The target is large ribosomal subunit protein bL17c from Haematococcus lacustris.

Target sequence: MMRHGNKVKHLGRPADQRKALIRGLVTQLLTHGAIRTTKIKAKVIRPFAEHMITLAKQGTLHARRQAMAFVYDKTLVGRLFEGVQERYGERNGGYTRIKTEPFLRRGDAAEMAIIELV

Starting nanobody, numbered sequentially along the chain: QVQLVESGGGLVQAGGSLRLSCAASGSKISRARTGWYRQAPGKQRELVAAIGIFGGIDYADSVKGRFTLSRDNAKNTVYLQMNSLKPEDTAVYYCNVHSDDDYWGQGTQVTVSS

Backbone model:
């Protein structure tokens, strides 16, 4: 006998949904060089984006497999690994910059920011 | 602010060539995805060619082998070499720089007569 008082748990956990959002935003950032998002999301994705660049600088097969598992666009991973030394070979960290915007987004008053690759 | 100035458009006979230039100011094109889109009358704006920040170039299938995108970082300028032009290439060509936002030039007309 089915009881309406029991709640069926949602597909996907908050952690899984958060990881998918982070992976998507990092993929967009690496594709375009800059994205506009909320300040909170920009701060959350920064260490993941910089980790992908660090993996590319290592250049090993293991590092590539890690990046391939995280970044949705597999062609982008190849381009990142092929191009990273020219852009970041002489830089140790600090691969991103966050610029906060002076105006809040309509509707939810979210603080907005641009995160960009240096 | 970011300003984009396109040049090099014009009228050309089928089979001919043109070279488009887009000079950028207020943004370093080496730090942004940069390229060209085109829009024919009554059609949606479509990608022609773009160079990513890590050097990869994406071409529309319809232009592969005929068009070549290149970049001169010292002049902050992106070029589109268009060879073997066809009447179907007739459109307004727009330079695009994607950095903190999408920036567009005013467009340059390319007309290919049969």
């Amino acid at each position: 006998m089915m009881r309406h008082g029991n709640k069926v748990k949602h597909l996907g956990r908050p952690a899984d949904q958060r990881k998918a959002l982070i992976r998507g935003l990092v993929t967009q950032l690496l594709t375009h060089g800059a994205i506009r998002t909320t300040k909170i999301k920009a701060k959350v994705i920064r260490p993941f984006a910089e980790h992908m660049i660090t993996l590319a600088k290592q250049g090993t097969l293991h590092a590539r497999r890690q990046a391939m598992a995280f970044v949705y666009d597999k062609t982008l991973v190849g381009r990142l690994f092929e191009g990273v030394q020219e852009r970041y070979g002489e830089r140790n960290g600090g691969y991103t910059r966050i610029k906060t915007e002076p105006f809040l987004r309509r509707g939810d008053a979210a603080e907005m920011a641009i995160i960009e690759l240096v | 602010q970011v300003q984009l100035v396109e040049s090099g458009g014009g009228l050309v006979q089928a089979g001919g060539s043109l070279r488009l230039s887009c000079a950028a100011s207020g943004s370093k094109i080496s730090r942004a995805r940069t390229g060209w889109y085109r829009q024919a009358p009554g059609k949606q704006r479509e990608l022609v060619a773009a160079i990513g920040i890590f050097g990869g170039i994406d071409y529309a299938d319809s232009v592969k082998g005929r068009f070549t995108l290149s970049r001169d970082n010292a002049k902050n300028t992106v070029y589109l070499q268009m060879n073997s032009l066809k009447p179907e290439d007739t459109a307004v060509y727009y330079c695009n720089v994607h950095s903190d936002d999408d920036y567009w030039g005013q467009g340059t007309q390319v007309t290919v007569s049969s």

All structures and outcomes here are computed predictions, and none has been tested in the laboratory.

## S30T/I57E/D58R/S99T

What does S30T/I57E/D58R/S99T do to the predicted strength of the complex? It weakens it. In the starting design, binder D58 forms a salt bridge with target R79, and the backbone of binder S30 hydrogen-bonds to target R87. The mutant cannot be placed reliably. Turning D58 positive beside an arginine may contribute, though no edit is isolated. The starting design remains the template for the next mutant.

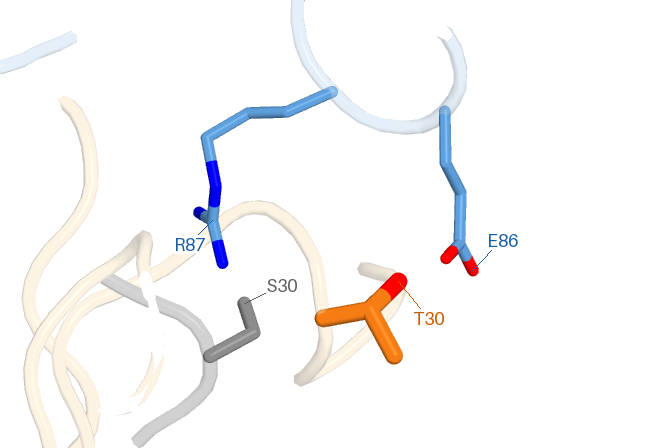
S30T near target E86 and R87, with the old side chain gray, the new one orange and target residues blue. The close-ups each come from a single predicted structure, whose polar contacts are dashed; the discussion ignores those that don't recur across predictions.

## F54W

Does F54W raise, lower or preserve predicted binding? It raises it. Binder F54, in CDR2, rests against target L30, L80, R87, Y88 and L117. Tryptophan trades the packing against L30 for a hydrogen bond to its backbone, keeps the rest, and also reaches target I53, R79, G83 and V84. Binder I53 loses its packing against target L117, but the larger ring seems to fill this mostly hydrophobic pocket better, and its NH offers a donor that phenylalanine lacks. F54W joins the template.

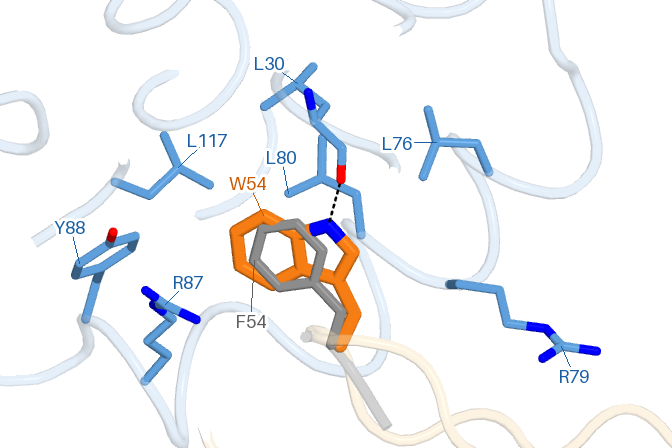
F54W among target L30, L80, R87, Y88 and L117.

## W54L/D58E/H98Y/D100P

Is it true that W54L/D58E/H98Y/D100P would impair recognition of the target? Yes, predicted recognition falls sharply. In the template's CDR3, H98 hydrogen-bonds to target H32 and D100 lies against target I114. The mutant alters both, along with the pocket residue and the salt bridge, and finds no dependable binding position. Leucine may be too small for the pocket, but any of the edits could share the blame.

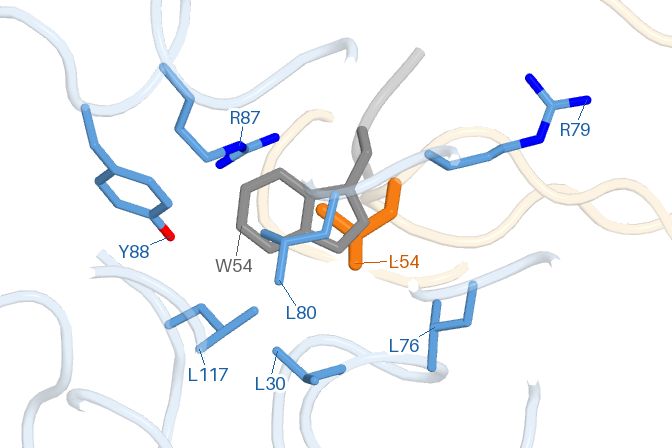
W54L among target L30, L80, R87 and Y88.

## R31K/R33S/W54F/H98N

What happens to modelled binding if R31K/R33S/W54F/H98N is introduced? It decreases greatly. In the template, R31 hydrogen-bonds to the backbone of target V118, while R33 has no lasting partner. The mutant's placement is too uncertain to show new contacts. The starting design does dock with F54, so losing tryptophan is probably only part of the explanation.

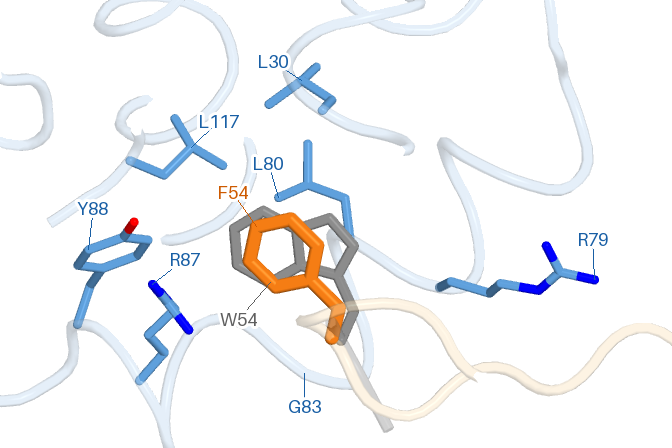
W54F beside target L30, L80, R87 and Y88.

## I53T/W54Y

Is I53T/W54Y a predicted gain, loss or wash? A large loss. Binder I53 normally leans on target H32 and G33, next to the pocket holding W54, and the mutant has no trustworthy docked structure. Threonine offers less nonpolar surface, and tyrosine may bring a hydroxyl where it finds no partner. The template keeps both original residues.

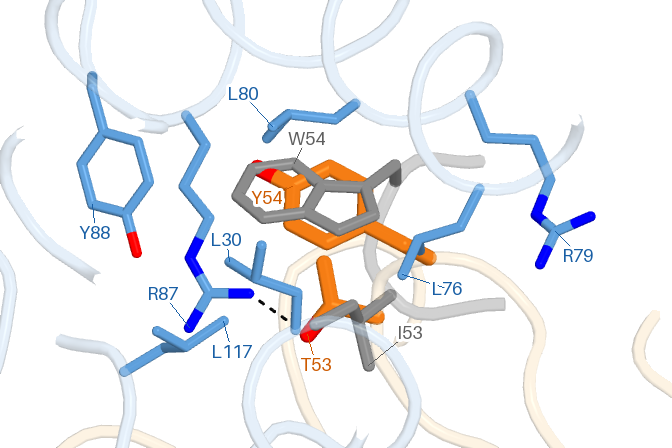
I53T/W54Y near target L30, L80, Y88 and L117.

## R31K/R33T/W54F/H98N

How does R31K/R33T/W54F/H98N affect the computed strength of the complex? It weakens it severely. As with serine at binder position 33, no clear arrangement emerges with threonine. Both mutants replace the residues that hydrogen-bond to target L30, H32 and V118, and neither small hydroxyl side chain appears able to compensate.

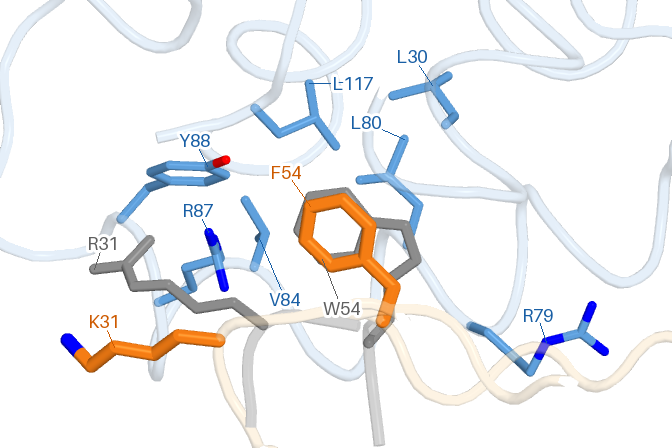
R31K/W54F near target L30, R87, Y88 and L117.

## G56P/D58N

Is G56P/D58N expected to raise, lower or preserve binding? To lower it, by a wide margin. Neutral asparagine gives up the salt bridge to target R79, and neither new residue holds a stable contact. Proline may also distort CDR2 where glycine allows a tight turn. Binder S30 regains its backbone hydrogen bond to target R87, and binder R31 moves away from that like charge, but this is not enough.

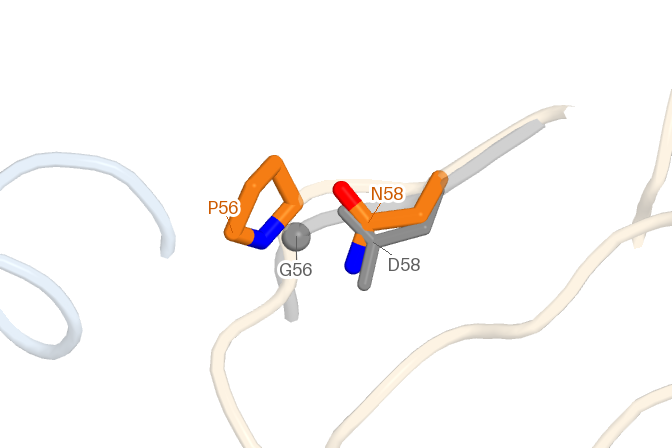
G56P/D58N, with the old binder laid onto the new pose and no target residue close enough to draw.

## W54L/G56N

Would W54L/G56N harm recognition of the target? Yes, the prediction is much poorer. Leucine has neither tryptophan's broad ring nor its donor for the target L30 backbone, and asparagine adds bulk where binder G56 only grazes target R79. Either could matter, and the mutant docks too uncertainly to tell. The template still carries only F54W.

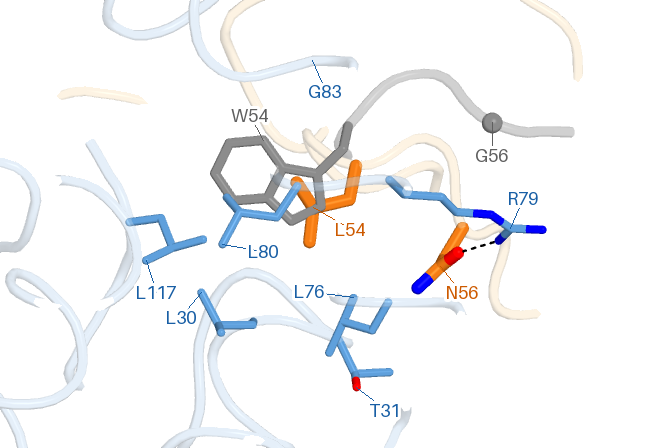
W54L/G56N near target L30, R79, L80 and L117.

## R31K/R33Q/I53P/D100G

Suppose R31K/R33Q/I53P/D100G is introduced: what happens to predicted binding? It increases. Binder Q33, unlike the arginine it replaces, settles against target H32, with side-chain and backbone hydrogen bonds. Binder P53 keeps isoleucine's contacts with target H32 and G33, adds T31 and L117, and makes a backbone hydrogen bond to R87. Binder K31 rests on target V118, now near the like charge of R97 instead of R87, while binder G100 only skims the target's strands.

Binder S30 also gains a backbone hydrogen bond to target R87, W54 now packs against target L30, and H98 bonds to the target A34 backbone. The loops seem to seat more closely, although no single edit can take the credit. All four enter the template.

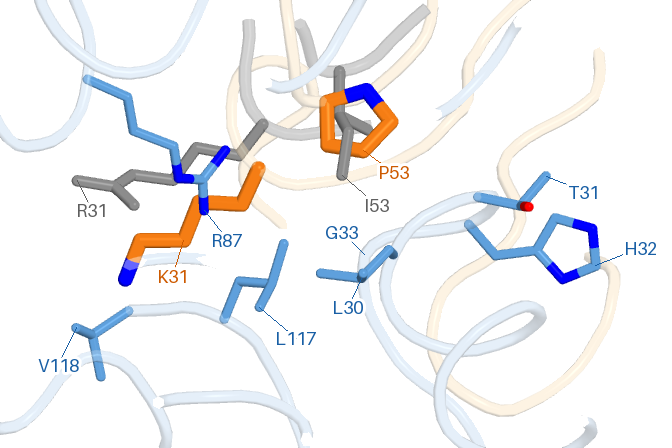
R31K/I53P near target T31, H32, G33, R87 and V118.

## K31S/W54F

Does K31S/W54F come out as a gain, a loss or a wash? A loss, in the prediction. Serine removes a positive charge near target R97 but gives up lysine's packing against target V118. Phenylalanine stays in the pocket, yet loses the hydrogen bond to target L30 and the reach to target I53, R79 and V84. Any relief of repulsion apparently fails to offset these losses.

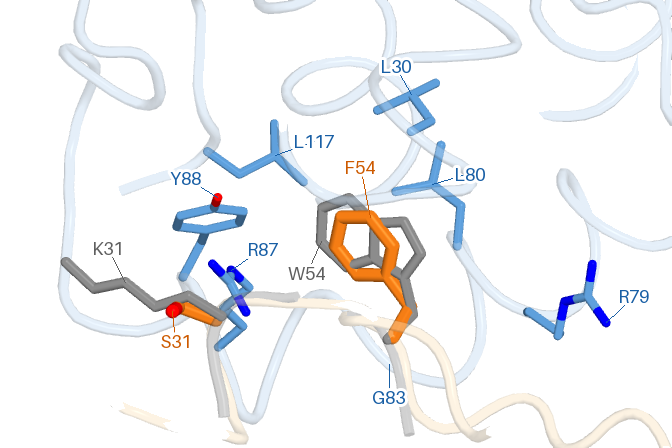
K31S/W54F near target L30, L80, R87 and Y88.

## W54F/H98N

What is W54F/H98N predicted to do to the complex? Weaken it. Phenylalanine again covers less of the pocket. Binder N98 still lies against target H32 but lacks histidine's hydrogen bond to the target A34 backbone. This pair does not reveal how much each change costs, and the template stands.

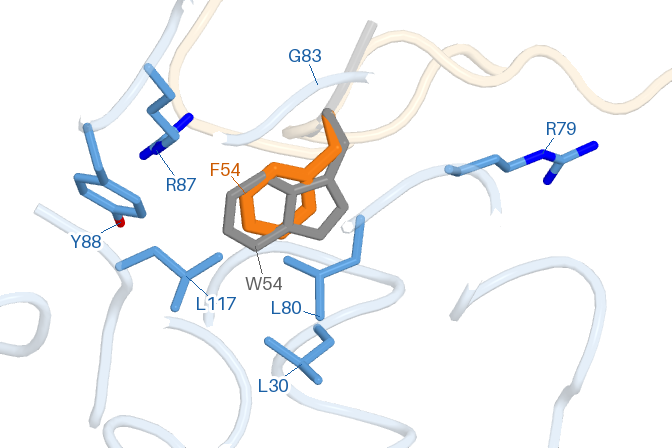
W54F among target L30, L80, G83 and Y88.

## S30T/A32P/P53F/S99L

Does S30T/A32P/P53F/S99L raise, lower or preserve computed binding? It roughly preserves it. Binder T30 and F53 keep their backbone hydrogen bonds to target R87, and binder P32 and L99 touch the target only lightly. F53 exchanges proline's packing against target T31 and H32 for R87 and Y88. Binder K31 leaves target R97, but binder R71 nears target R87 and W54 loses its packing against target L30. These trades may cancel, and the edits are not kept.

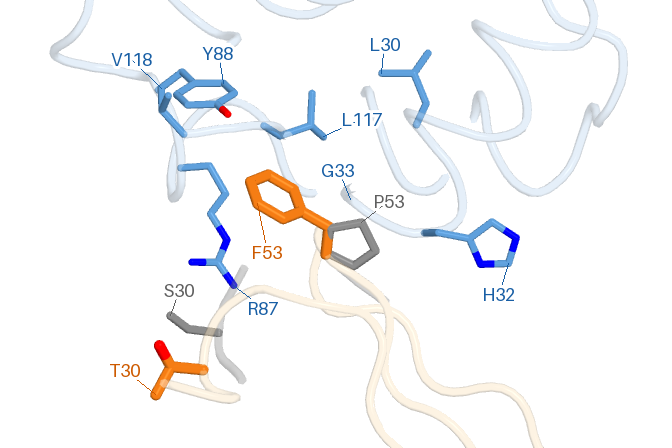
S30T/P53F near target G33, R87, Y88 and L117.

## K28R/S99L

Is it true that K28R/S99L would impair recognition? No, recognition is predicted to improve. Binder position 28 has no persistent contact as either lysine or arginine. Leucine at binder position 99 brushes target I114 as well as A34, which serine already grazes. Such faint contacts do not explain the gain. Both edits join the template.

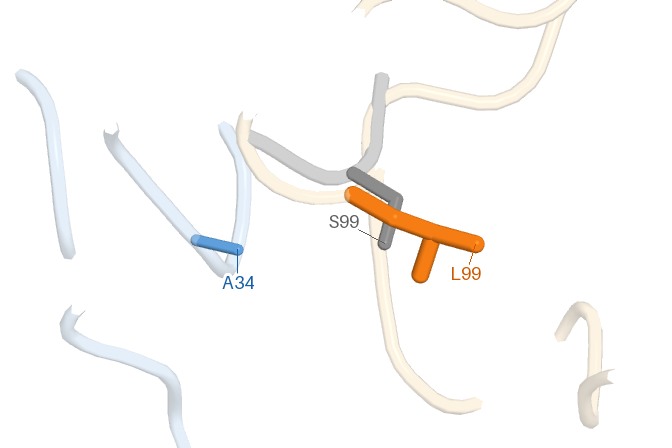
S99L beside target A34.

## H98N/D101G

With H98N/D101G in place, what happens to modelled binding? It stays about the same. Binder N98 keeps its packing against target H32 but loses the bond to the A34 backbone, and binder G101 gives up aspartate's fleeting contact with target R36. Meanwhile, binder G100 gains a backbone-to-backbone hydrogen bond with R36, which may compensate. The template is unchanged.

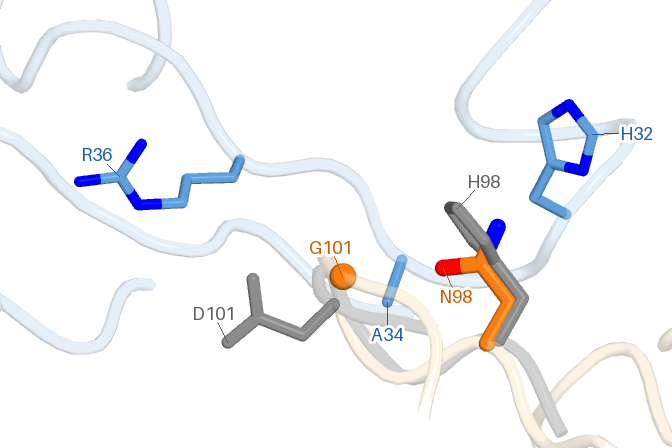
H98N/D101G near target H32, A34 and R36.

## P53E/W54L/G56E/L99I

Gain, loss or wash for P53E/W54L/G56E/L99I? A large predicted loss. The template's P53 and W54 cover the patch around target L30 and L117, whereas the mutant has no credible docked position. Glutamates might seem suited to target R79 and R87, but a charge at binder position 53 could be costly to bury, and leucine probably underfills the pocket.

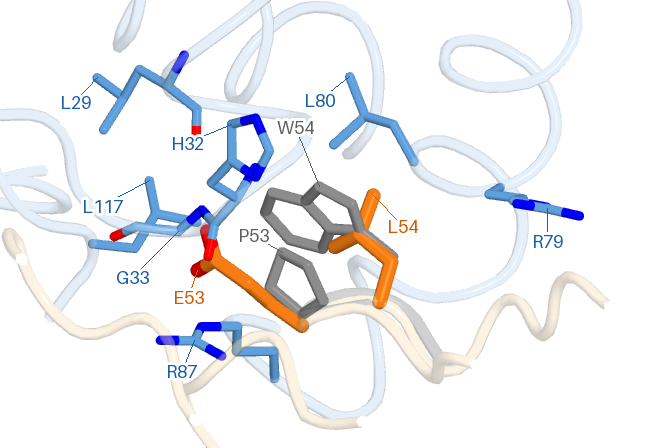
P53E/W54L, laid onto the earlier design's pose, near target H32, R79, L80, R87 and L117.

## K31R/P53I/W54F/G100D

What does K31R/P53I/W54F/G100D, which restores four starting residues, do to the complex? It greatly weakens predicted binding. Binder I53 lacks proline's backbone hydrogen bond to target R87, F54 loses target Y88 and L117 among other partners, and Q33 loses its backbone bond to target H32. Binder R31 bonds to the target V118 backbone but presses against the like-charged R87, and binder D100 barely reaches the target. The whole binder seems less well seated.

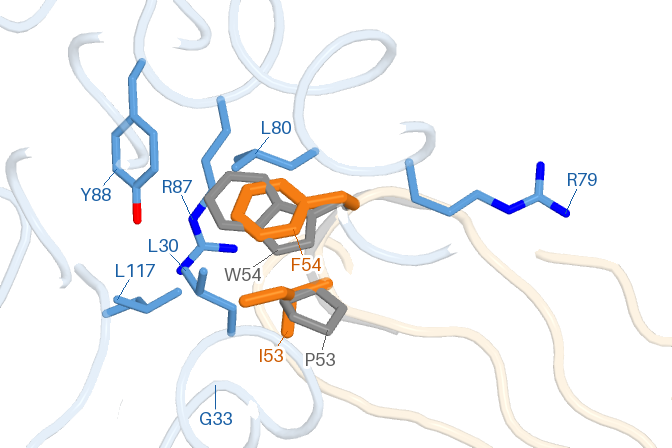
P53I/W54F near target L30, G33, R87 and L117.

## W54F

Does W54F alone raise, lower or preserve predicted binding? It lowers it. Phenylalanine retains target L30, L80, G83, R87, Y88 and L117, but loses target I53, R79 and V84 and the hydrogen bond to the L30 backbone. This mirrors F54W in the starting design, so the preference for tryptophan holds in both settings.

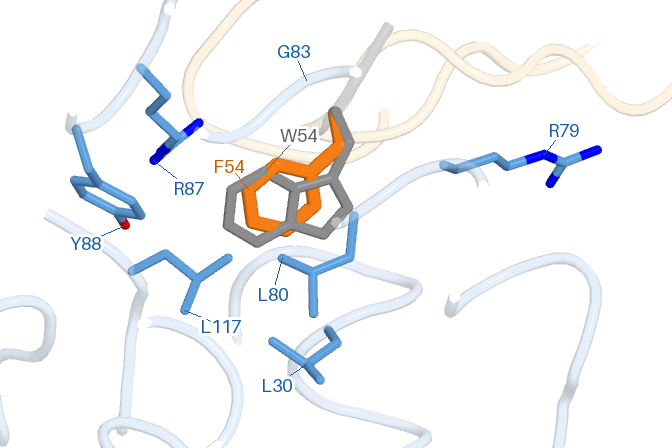
W54F among target L30, L80, R87, Y88 and L117.

## K31R/A32G/P53T/G56R

Would K31R/A32G/P53T/G56R impair recognition of the target? Yes, according to the prediction. Binder T53 hydrogen-bonds to the target T31 backbone but gives up proline's packing, and binder R56 sets a positive charge against target R79. Binder R31 gains contact with target E116, while binder G32 stays peripheral. Binder Q33 loses its packing and backbone bond with target H32, and H98 its bond to target A34, which together may outweigh the new contacts.

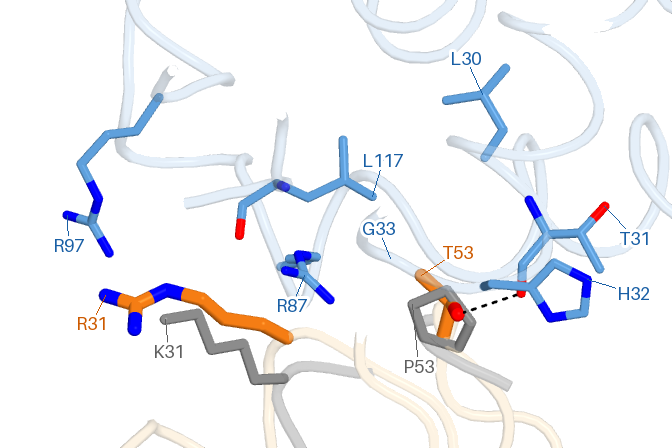
K31R/P53T near target T31, H32, R87, R97 and L117.

## The resulting design

The best design carries K28R/R31K/R33Q/I53P/F54W/S99L/D100G. It is predicted to bind far better than the starting nanobody, with a confidently modelled interface.

Final sequence: QVQLVESGGGLVQAGGSLRLSCAASGSRISKAQTGWYRQAPGKQRELVAAIGPWGGIDYADSVKGRFTLSRDNAKNTVYLQMNSLKPEDTAVYYCNVHLGDDYWGQGTQVTVSS

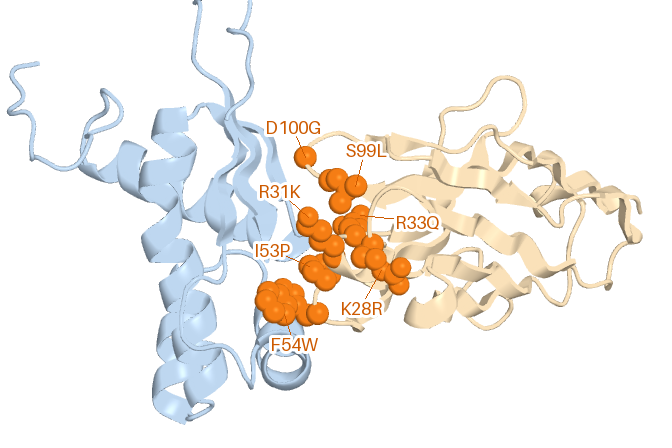
The final complex, with the target pale blue, the binder pale orange and side chains that differ from the start as orange spheres.

## What the target wants

Above all, the predictions favor tryptophan at binder position 54, filling the pocket around target L30, L80, V84, Y88 and L117 and hydrogen-bonding to the L30 backbone. Phenylalanine does less well, and every mutant with leucine or tyrosine there fares badly, always alongside other edits.

At binder position 53 they favor a nonpolar residue whose backbone reaches target R87: proline, or possibly phenylalanine. Around target H32 they favor neutral, polar partners, with binder Q33 and H98 supplying packing and hydrogen bonds, although N98 is tolerated together with D101G. Binder D58 provides the negative charge for target R79, while the backbones of binder I57 and K31 bond to target R79 and R87, respectively.

On the weaker evidence of combined edits, the predictions argue against polar or charged residues at binder position 53, replacing binder G56, and removing or reversing the negative charge facing target R79.